The nanobody covered a mostly helical patch on a Xanthomonadales transcriptional regulator with an XRE-family HTH domain, where hydrophobic and charged side chains flanked a short loop. All structures and effects on binding here were computed, and none was measured.

Target sequence: MNQGELRVLASVSARNADDQTLRLCASEEEAIAVSLRLSGCHQTEIAKRMGISGAYLTMLKKGERTLTVKMARRLIEATGWNLVRQYRDLQSALRAAQGRPREMDRISYIASFSEAA

Starting nanobody: QVQLVESGGGSVQAGGSLRLSCAASGSFDSIDLAGWFRQAPGKEREGVAALLPLFDRTYYANSVKGRFTVSLDNAKNTVYLQMNSLKPEDTALYYCAASNKLTPSPLRPEEYDYWGQGTQVTVSA

Computed backbone of the complex, before any changes:
Amino acid sequence: MNQGELRVLASVSARNADDQTLRLCASEEEAIAVSLRLSGCHQTEIAKRMGISGAYLTMLKKGERTLTVKMARRLIEATGWNLVRQYRDLQSALRAAQGRPREMDRISYIASFSEAA
Amino acid sequence: QVQLVESGGGSVQAGGSLRLSCAASGSFDSIDLAGWFRQAPGKEREGVAALLPLFDRTYYANSVKGRFTVSLDNAKNTVYLQMNSLKPEDTALYYCAASNKLTPSPLRPEEYDYWGQGTQVTVSA
């Protein structure tokens, strides 16, 4: 594999959404919809880049189909945004902290995560 | 700098409709947070309606839900407030506001950086 091909496969040149955008996502489905809006591209073009129908992408946005890991990578590549990965990482970090009983502890955890970035 | 110019205010009888417009001009490319506020004499400014376009979310004060609709035309950088079934209690000076910052609390005036001069809405019984 040459260096150009390796960069495309190993280095997803996607941007991170800022912390405020990430924190406002209420669901993975919302992170998908926000990624599409951030791309500035028509949804039909994004679906084409992902190798799926426009109807299937609509189902992903509605939560009627599971966003698989493979499909998440395709969405990131097609939109240029890491938001769905960032959302999943945030949810995983929140689950790791689930032994904490109060909402203030969860808020502090999210805030420290944002500052570490 | 960003400038906001409201229009569409006026006098109307109860049950009537008005549409307010807020044209945004200046140095920001898109509106991340837009809202409508109102202030009646002797009262504090209160949030009426707001939107977060990136999230396709709209917010309304309980007193206007079902009667008012906020919308944005990105191509014109113009925010609208459609006001239907107007009541005398809706009489106030209406302000458009905007920000390049997102918030979970878009009906709070403290969240907004840019403000219009206001347009008067008067609803007679």

Residues were numbered sequentially along each chain, without an antibody numbering scheme.

Round 1 put methionine in place of the binder's Arg57, in CDR2, which formed a salt bridge with target Glu30 and a hydrogen bond to the backbone of target Leu24. The mutation was predicted to be very harmful, and the starting design remained the running best. No reliable binding pose emerged, probably because methionine could supply neither polar interaction.

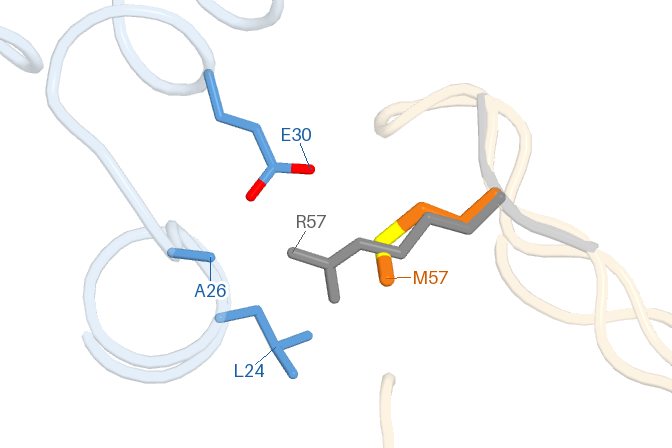
Methionine (orange) in place of Arg57 (gray), overlaid on the earlier pose, with target Leu24, Ala26 and Glu30 in blue. Dashes in these pictures mark polar contacts in a single prediction; some don't hold up in repeat predictions, and the text doesn't count them.

Round 2 tried arginine in place of Phe55, whose ring reached from CDR2 to target Thr21, Leu24, Cys25, Glu30 and Val34. Predicted affinity fell sharply, and the mutation was dropped. The variant had no dependable pose, suggesting that a flexible, charged chain suited this largely nonpolar spot poorly.

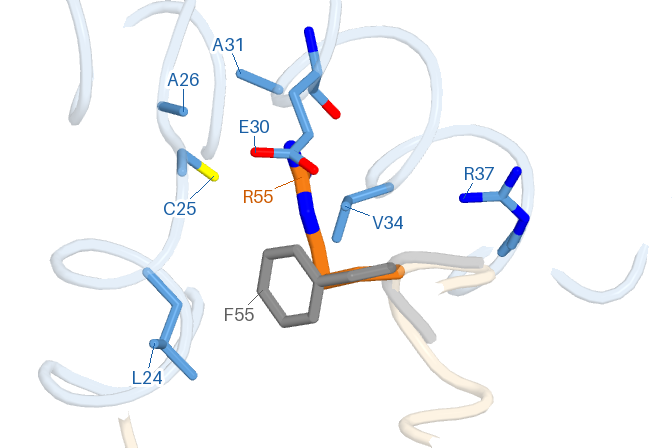
Arginine in place of Phe55, overlaid on the earlier pose near target Leu24, Cys25, Glu30 and Val34.

Round 3 combined leucine in place of both Phe55 and Arg57 with two CDR3 mutations, tryptophan in place of Leu102 and arginine in place of Pro104. Leu102 had rested against target Thr21 and Leu24 and made a backbone hydrogen bond to Gln20, while Pro104 grazed Leu24. The set was computed to be strongly unfavorable and was discarded. The binder could not be placed with confidence, and no single mutation could be blamed.

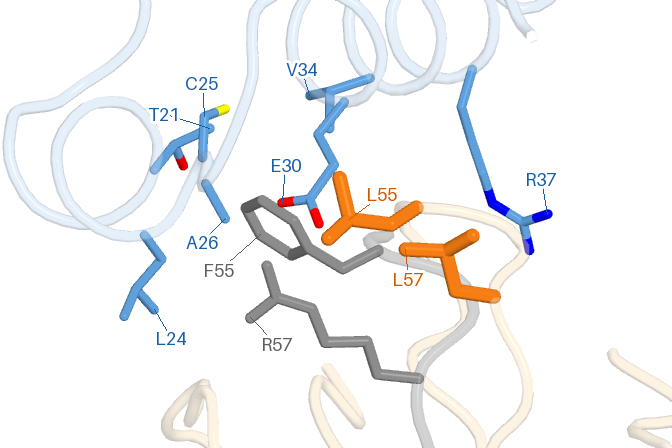
Leucines in place of Phe55 and Arg57, with target Leu24, Glu30 and Val34.

Round 4 placed lysine in place of Leu102, beside target Gln20, Thr21 and Leu24. Predicted affinity rose substantially, making this the running best. Lys102 kept the backbone hydrogen bond, lay against target Gln20 and Thr21, and added a hydrogen bond to Thr21 and a salt bridge with target Asp18. Its hydrocarbon stem and charged tip plausibly suited this partly polar edge better than leucine did.

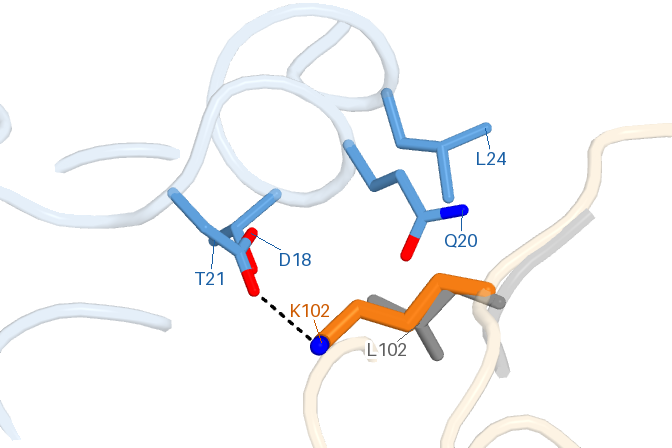
Lysine in place of Leu102, with target Asp18, Gln20, Thr21 and Leu24.

Round 5 introduced lysine in place of Ile31, a CDR1 residue with no consistent target contact. This was predicted to be helpful and was carried forward. Lys31 only brushed target Arg37, while Lys102 lost its salt bridge with target Asp18 and its packing against Thr21, so the contacts did not explain the gain.

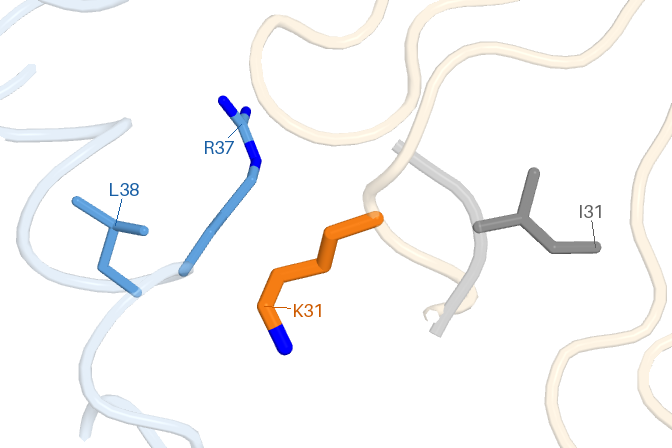
Lysine in place of Ile31 near target Arg37 and Leu38, with the old binder overlaid on the new pose.

Round 6 tested glycine in place of Leu54, a CDR2 residue that leaned on target Val34 and Leu38 and made a backbone hydrogen bond to Arg37. The mutation was predicted to be severely damaging, so leucine stayed. No convincing pose remained. Glycine presumably removed the hydrophobic contact and may also have loosened the loop.

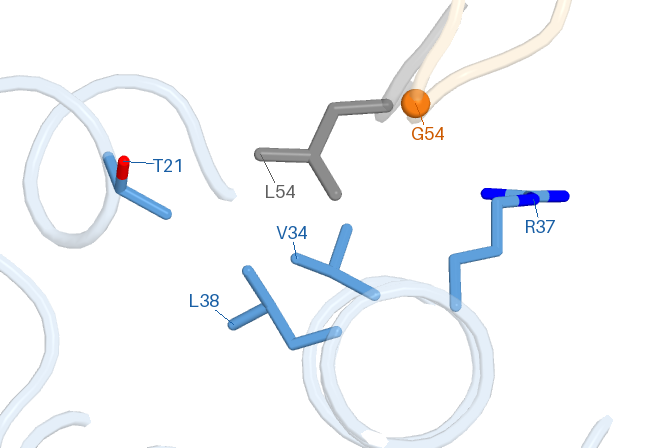
Glycine in place of Leu54, overlaid on the earlier pose beside target Val34, Arg37 and Leu38.

Round 7 used tyrosine in place of both Lys31 and CDR2's Pro53, each lightly touching target Arg37, and valine in place of both Leu54 and Arg57. The variant was far inferior by the score and was set aside. Its pose was uncertain. Losing Arg57's polar contacts was one plausible cause, though the mutations were not separated.

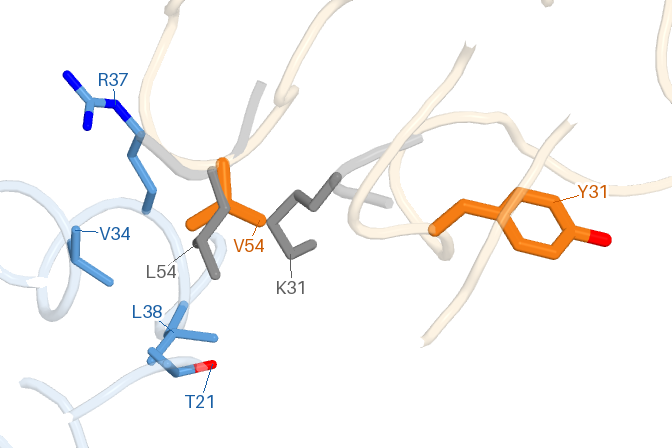
Valine in place of Leu54 and tyrosine in place of Lys31, overlaid on the earlier pose near target Val34, Arg37 and Leu38.

Round 8 brought arginine in place of Lys31, phenylalanine in place of both Leu52 and Leu54, and glutamate in place of Arg57. Leu52, in CDR2, had only skimmed target Leu24. Predicted affinity fell steeply, leaving the running best unchanged. No trustworthy complex emerged. Glutamate might have repelled target Glu30, but the bulkier residues could also have contributed.

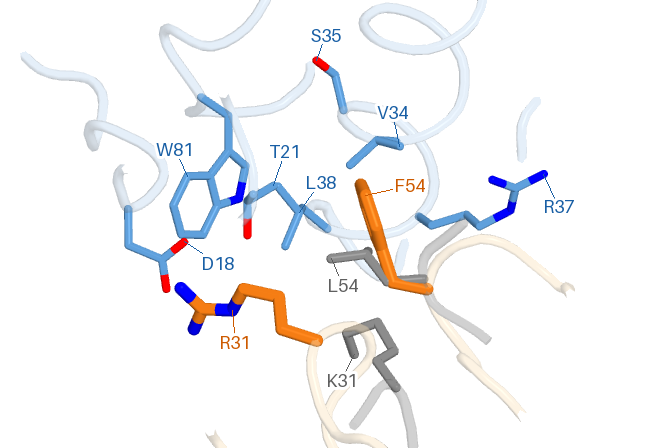
Phenylalanine in place of Leu54 and arginine in place of Lys31, overlaid on the earlier pose near target Val34, Arg37 and Leu38.

Round 9 put phenylalanine in place of Ser30 and histidine in place of Asp32, both CDR1 residues without persistent target contacts, along with valine in place of Lys102 and serine in place of Pro104. Lys102 by then lay against target Gln20 and Leu24, retaining its backbone hydrogen bond, and Pro104 rested on Leu24. The combination was predicted to be advantageous, and all four mutations entered the running best.

Val102 nestled against target Gln20, Thr21 and Leu24 without the hydrogen bond. Ser104 grazed Gln20 and Leu24, His32 brushed target Leu38, and Phe30 found no lasting partner. The binder's Leu54 also shifted its packing from target Val34 to Arg37. The gain could not be assigned to any one mutation.

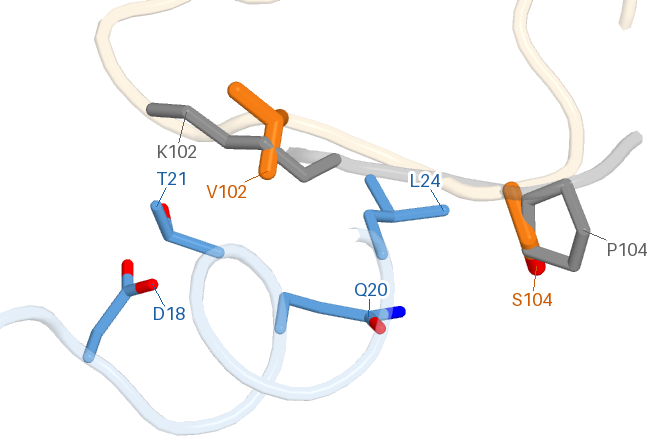
Valine in place of Lys102 and serine in place of Pro104, with target Asp18, Gln20, Thr21 and Leu24.

Round 10 tried arginine in place of Ser104, which lay at the fringe of target Gln20 and Leu24. It was predicted to be tolerated, with essentially no change, and serine was retained. Arg104 settled against Leu24, but that added contact apparently mattered little.

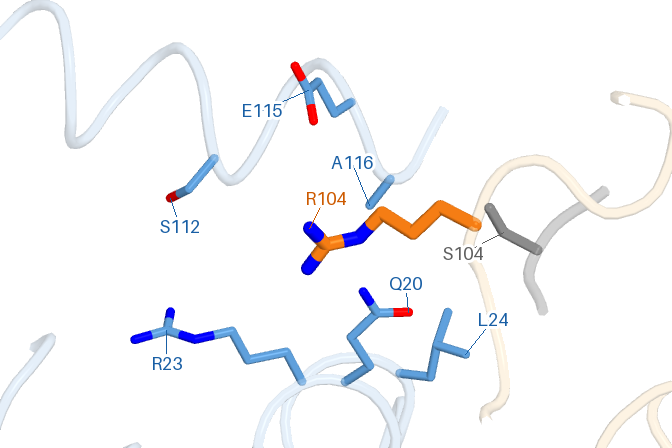
Arginine in place of Ser104, with target Gln20, Arg23, Leu24 and Glu115.

Round 11 examined serine in place of Arg57, which still bonded to target Glu30 and the Leu24 backbone. The mutation was computed to be unfavorable and was not kept. Ser57 made no sustained target contact, probably being too short to reach either partner.

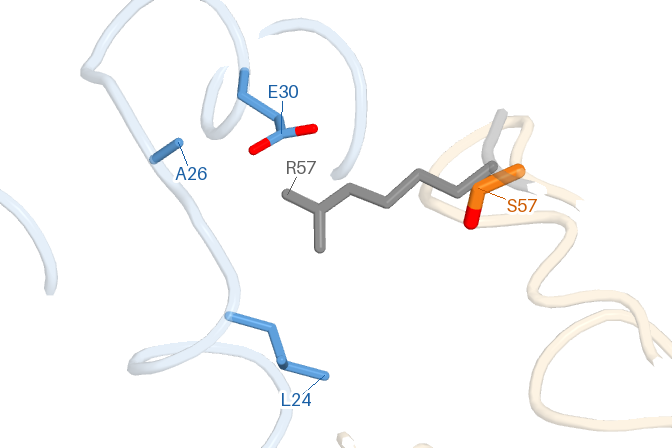
Serine in place of Arg57, with target Leu24, Ala26 and Glu30.

Round 12 put tyrosine in place of Arg57, facing the same partners. Predicted affinity fell, and arginine stayed. Tyr57 lay against target Glu30 and hydrogen-bonded to it, but this neutral contact seemingly could not replace the salt bridge and the bond to the Leu24 backbone.

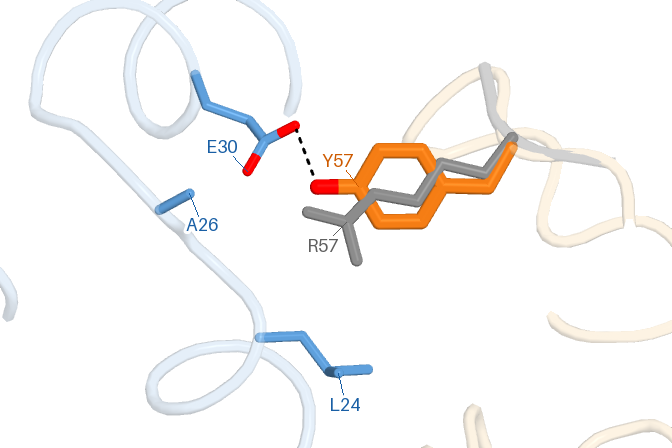
Tyrosine in place of Arg57, with target Leu24, Ala26 and Glu30.

Round 13 tested tyrosine in place of Leu52, which had only glancing contact with target Leu24. This was predicted to be very harmful and was rejected. Tyr52 pressed against Leu24, and the binder's Leu54 regained target Val34. Those added contacts left the loss unexplained, although the larger ring might have strained the loop.

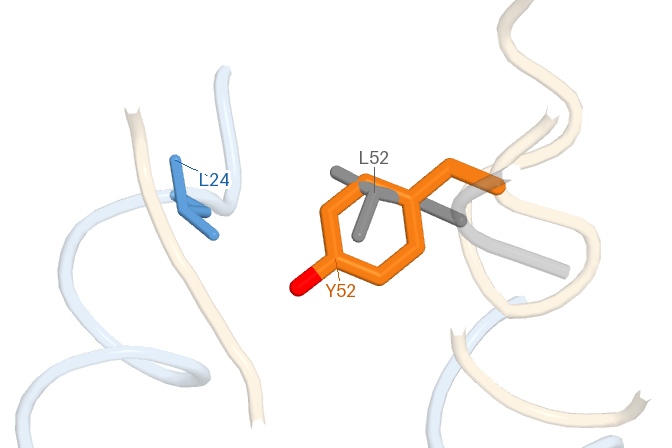
Tyrosine in place of Leu52, with target Leu24.

Round 14 combined tryptophan in place of Lys31, methionine in place of Leu54, leucine in place of Phe55 and glutamine in place of Arg57. Lys31 by then hydrogen-bonded to the backbone of target Leu38, and the other three supplied the main CDR2 contacts. The result was much inferior by the score and was dropped. It lacked a credible pose, perhaps because so much of the interface changed together.

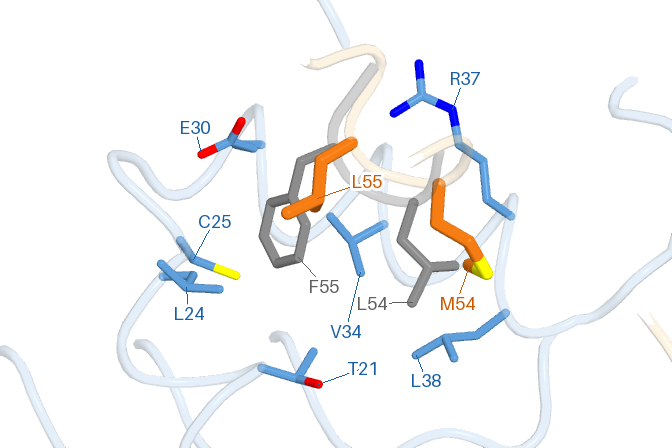
Leucine in place of Phe55 and methionine in place of Leu54, overlaid on the earlier pose near target Leu24, Val34, Arg37 and Leu38.

Round 15 introduced isoleucine in place of both Pro53 and Phe55, asparagine in place of Leu54, and arginine in place of Ser104. Leu54 and Phe55 had together covered target Leu24, Val34 and Leu38, whereas the other two made light contacts. The set was predicted to be highly damaging, and the running best stood. No pose was well defined. Since Arg104 alone had been tolerated, the CDR2 mutations were the likelier cause.

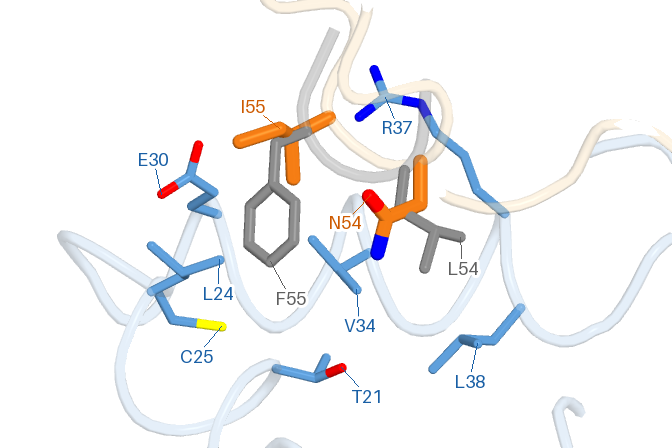
Isoleucine in place of Phe55 and asparagine in place of Leu54, overlaid on the earlier pose near target Leu24, Val34, Arg37 and Leu38.

Round 16 put leucine, the starting residue, in place of Val102, which sat against target Gln20, Thr21 and Leu24. Predicted affinity fell markedly, so valine remained. Leu102 touched the same residues and even recovered the backbone hydrogen bond to Gln20. The contacts offered no explanation, but the outcome agreed with leucine's poorer showing in round 4.

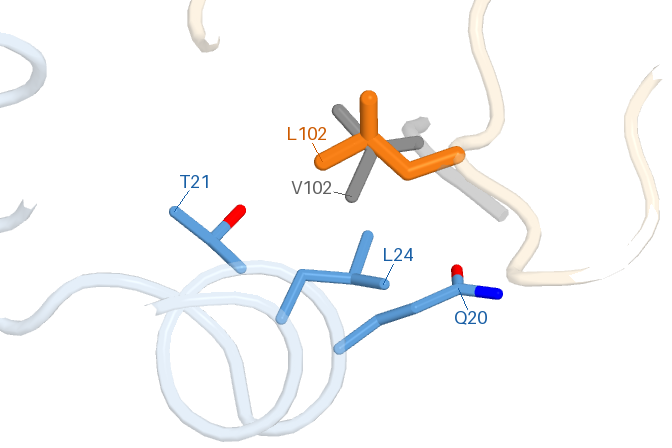
Leucine in place of Val102, with target Gln20, Thr21 and Leu24.

Round 17 tried histidine in place of Val102, against that same stretch of helix. It was computed to be strongly unfavorable and was discarded. His102 scarcely reached target Gln20, Thr21 and Leu24, suggesting that its rigid, polar ring fitted the surface poorly.

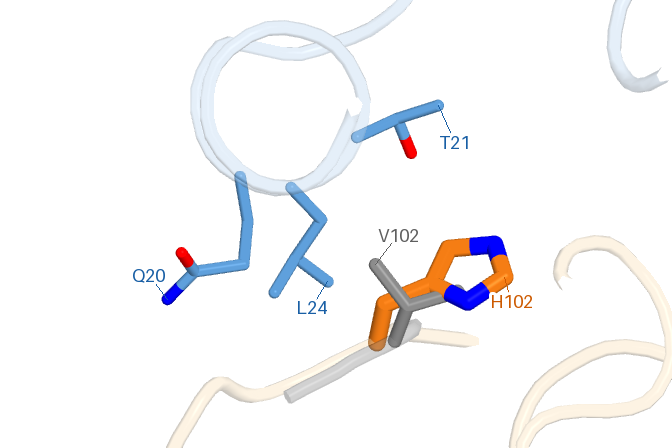
Histidine in place of Val102, with target Gln20, Thr21 and Leu24.

The overall best was the round 9 design, carrying Phe30, Lys31, His32, Val102 and Ser104. Its predicted affinity was far above the starting design's, and its interface was modeled with confidence.

Final nanobody: QVQLVESGGGSVQAGGSLRLSCAASGSFDFKHLAGWFRQAPGKEREGVAALLPLFDRTYYANSVKGRFTVSLDNAKNTVYLQMNSLKPEDTALYYCAASNKVTSSPLRPEEYDYWGQGTQVTVSA

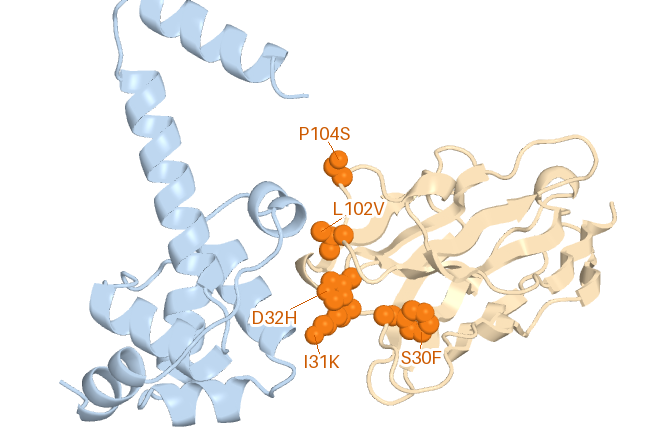
The final complex, with the target pale blue, the binder pale orange, and side chains that differ from the start as orange spheres.

The predictions favored a binder anchored through CDR2, with hydrophobic Leu54 against target Arg37 and Leu38, aromatic Phe55 over the patch around target Leu24 and Val34, and long, positive Arg57 reaching both target Glu30 and the Leu24 backbone. In CDR3, they preferred compact valine at position 102 to leucine or histidine, and lysine also outperformed leucine. In CDR1, they preferred lysine to isoleucine at position 31, where it ultimately bonded to the backbone of target Leu38. Binder position 104 accepted serine or arginine. The predictions argued against removing the side chain at 54, putting arginine at 55, replacing Arg57 with a neutral residue, or enlarging Leu52 to tyrosine, and additional contacts alone did not ensure higher predicted affinity.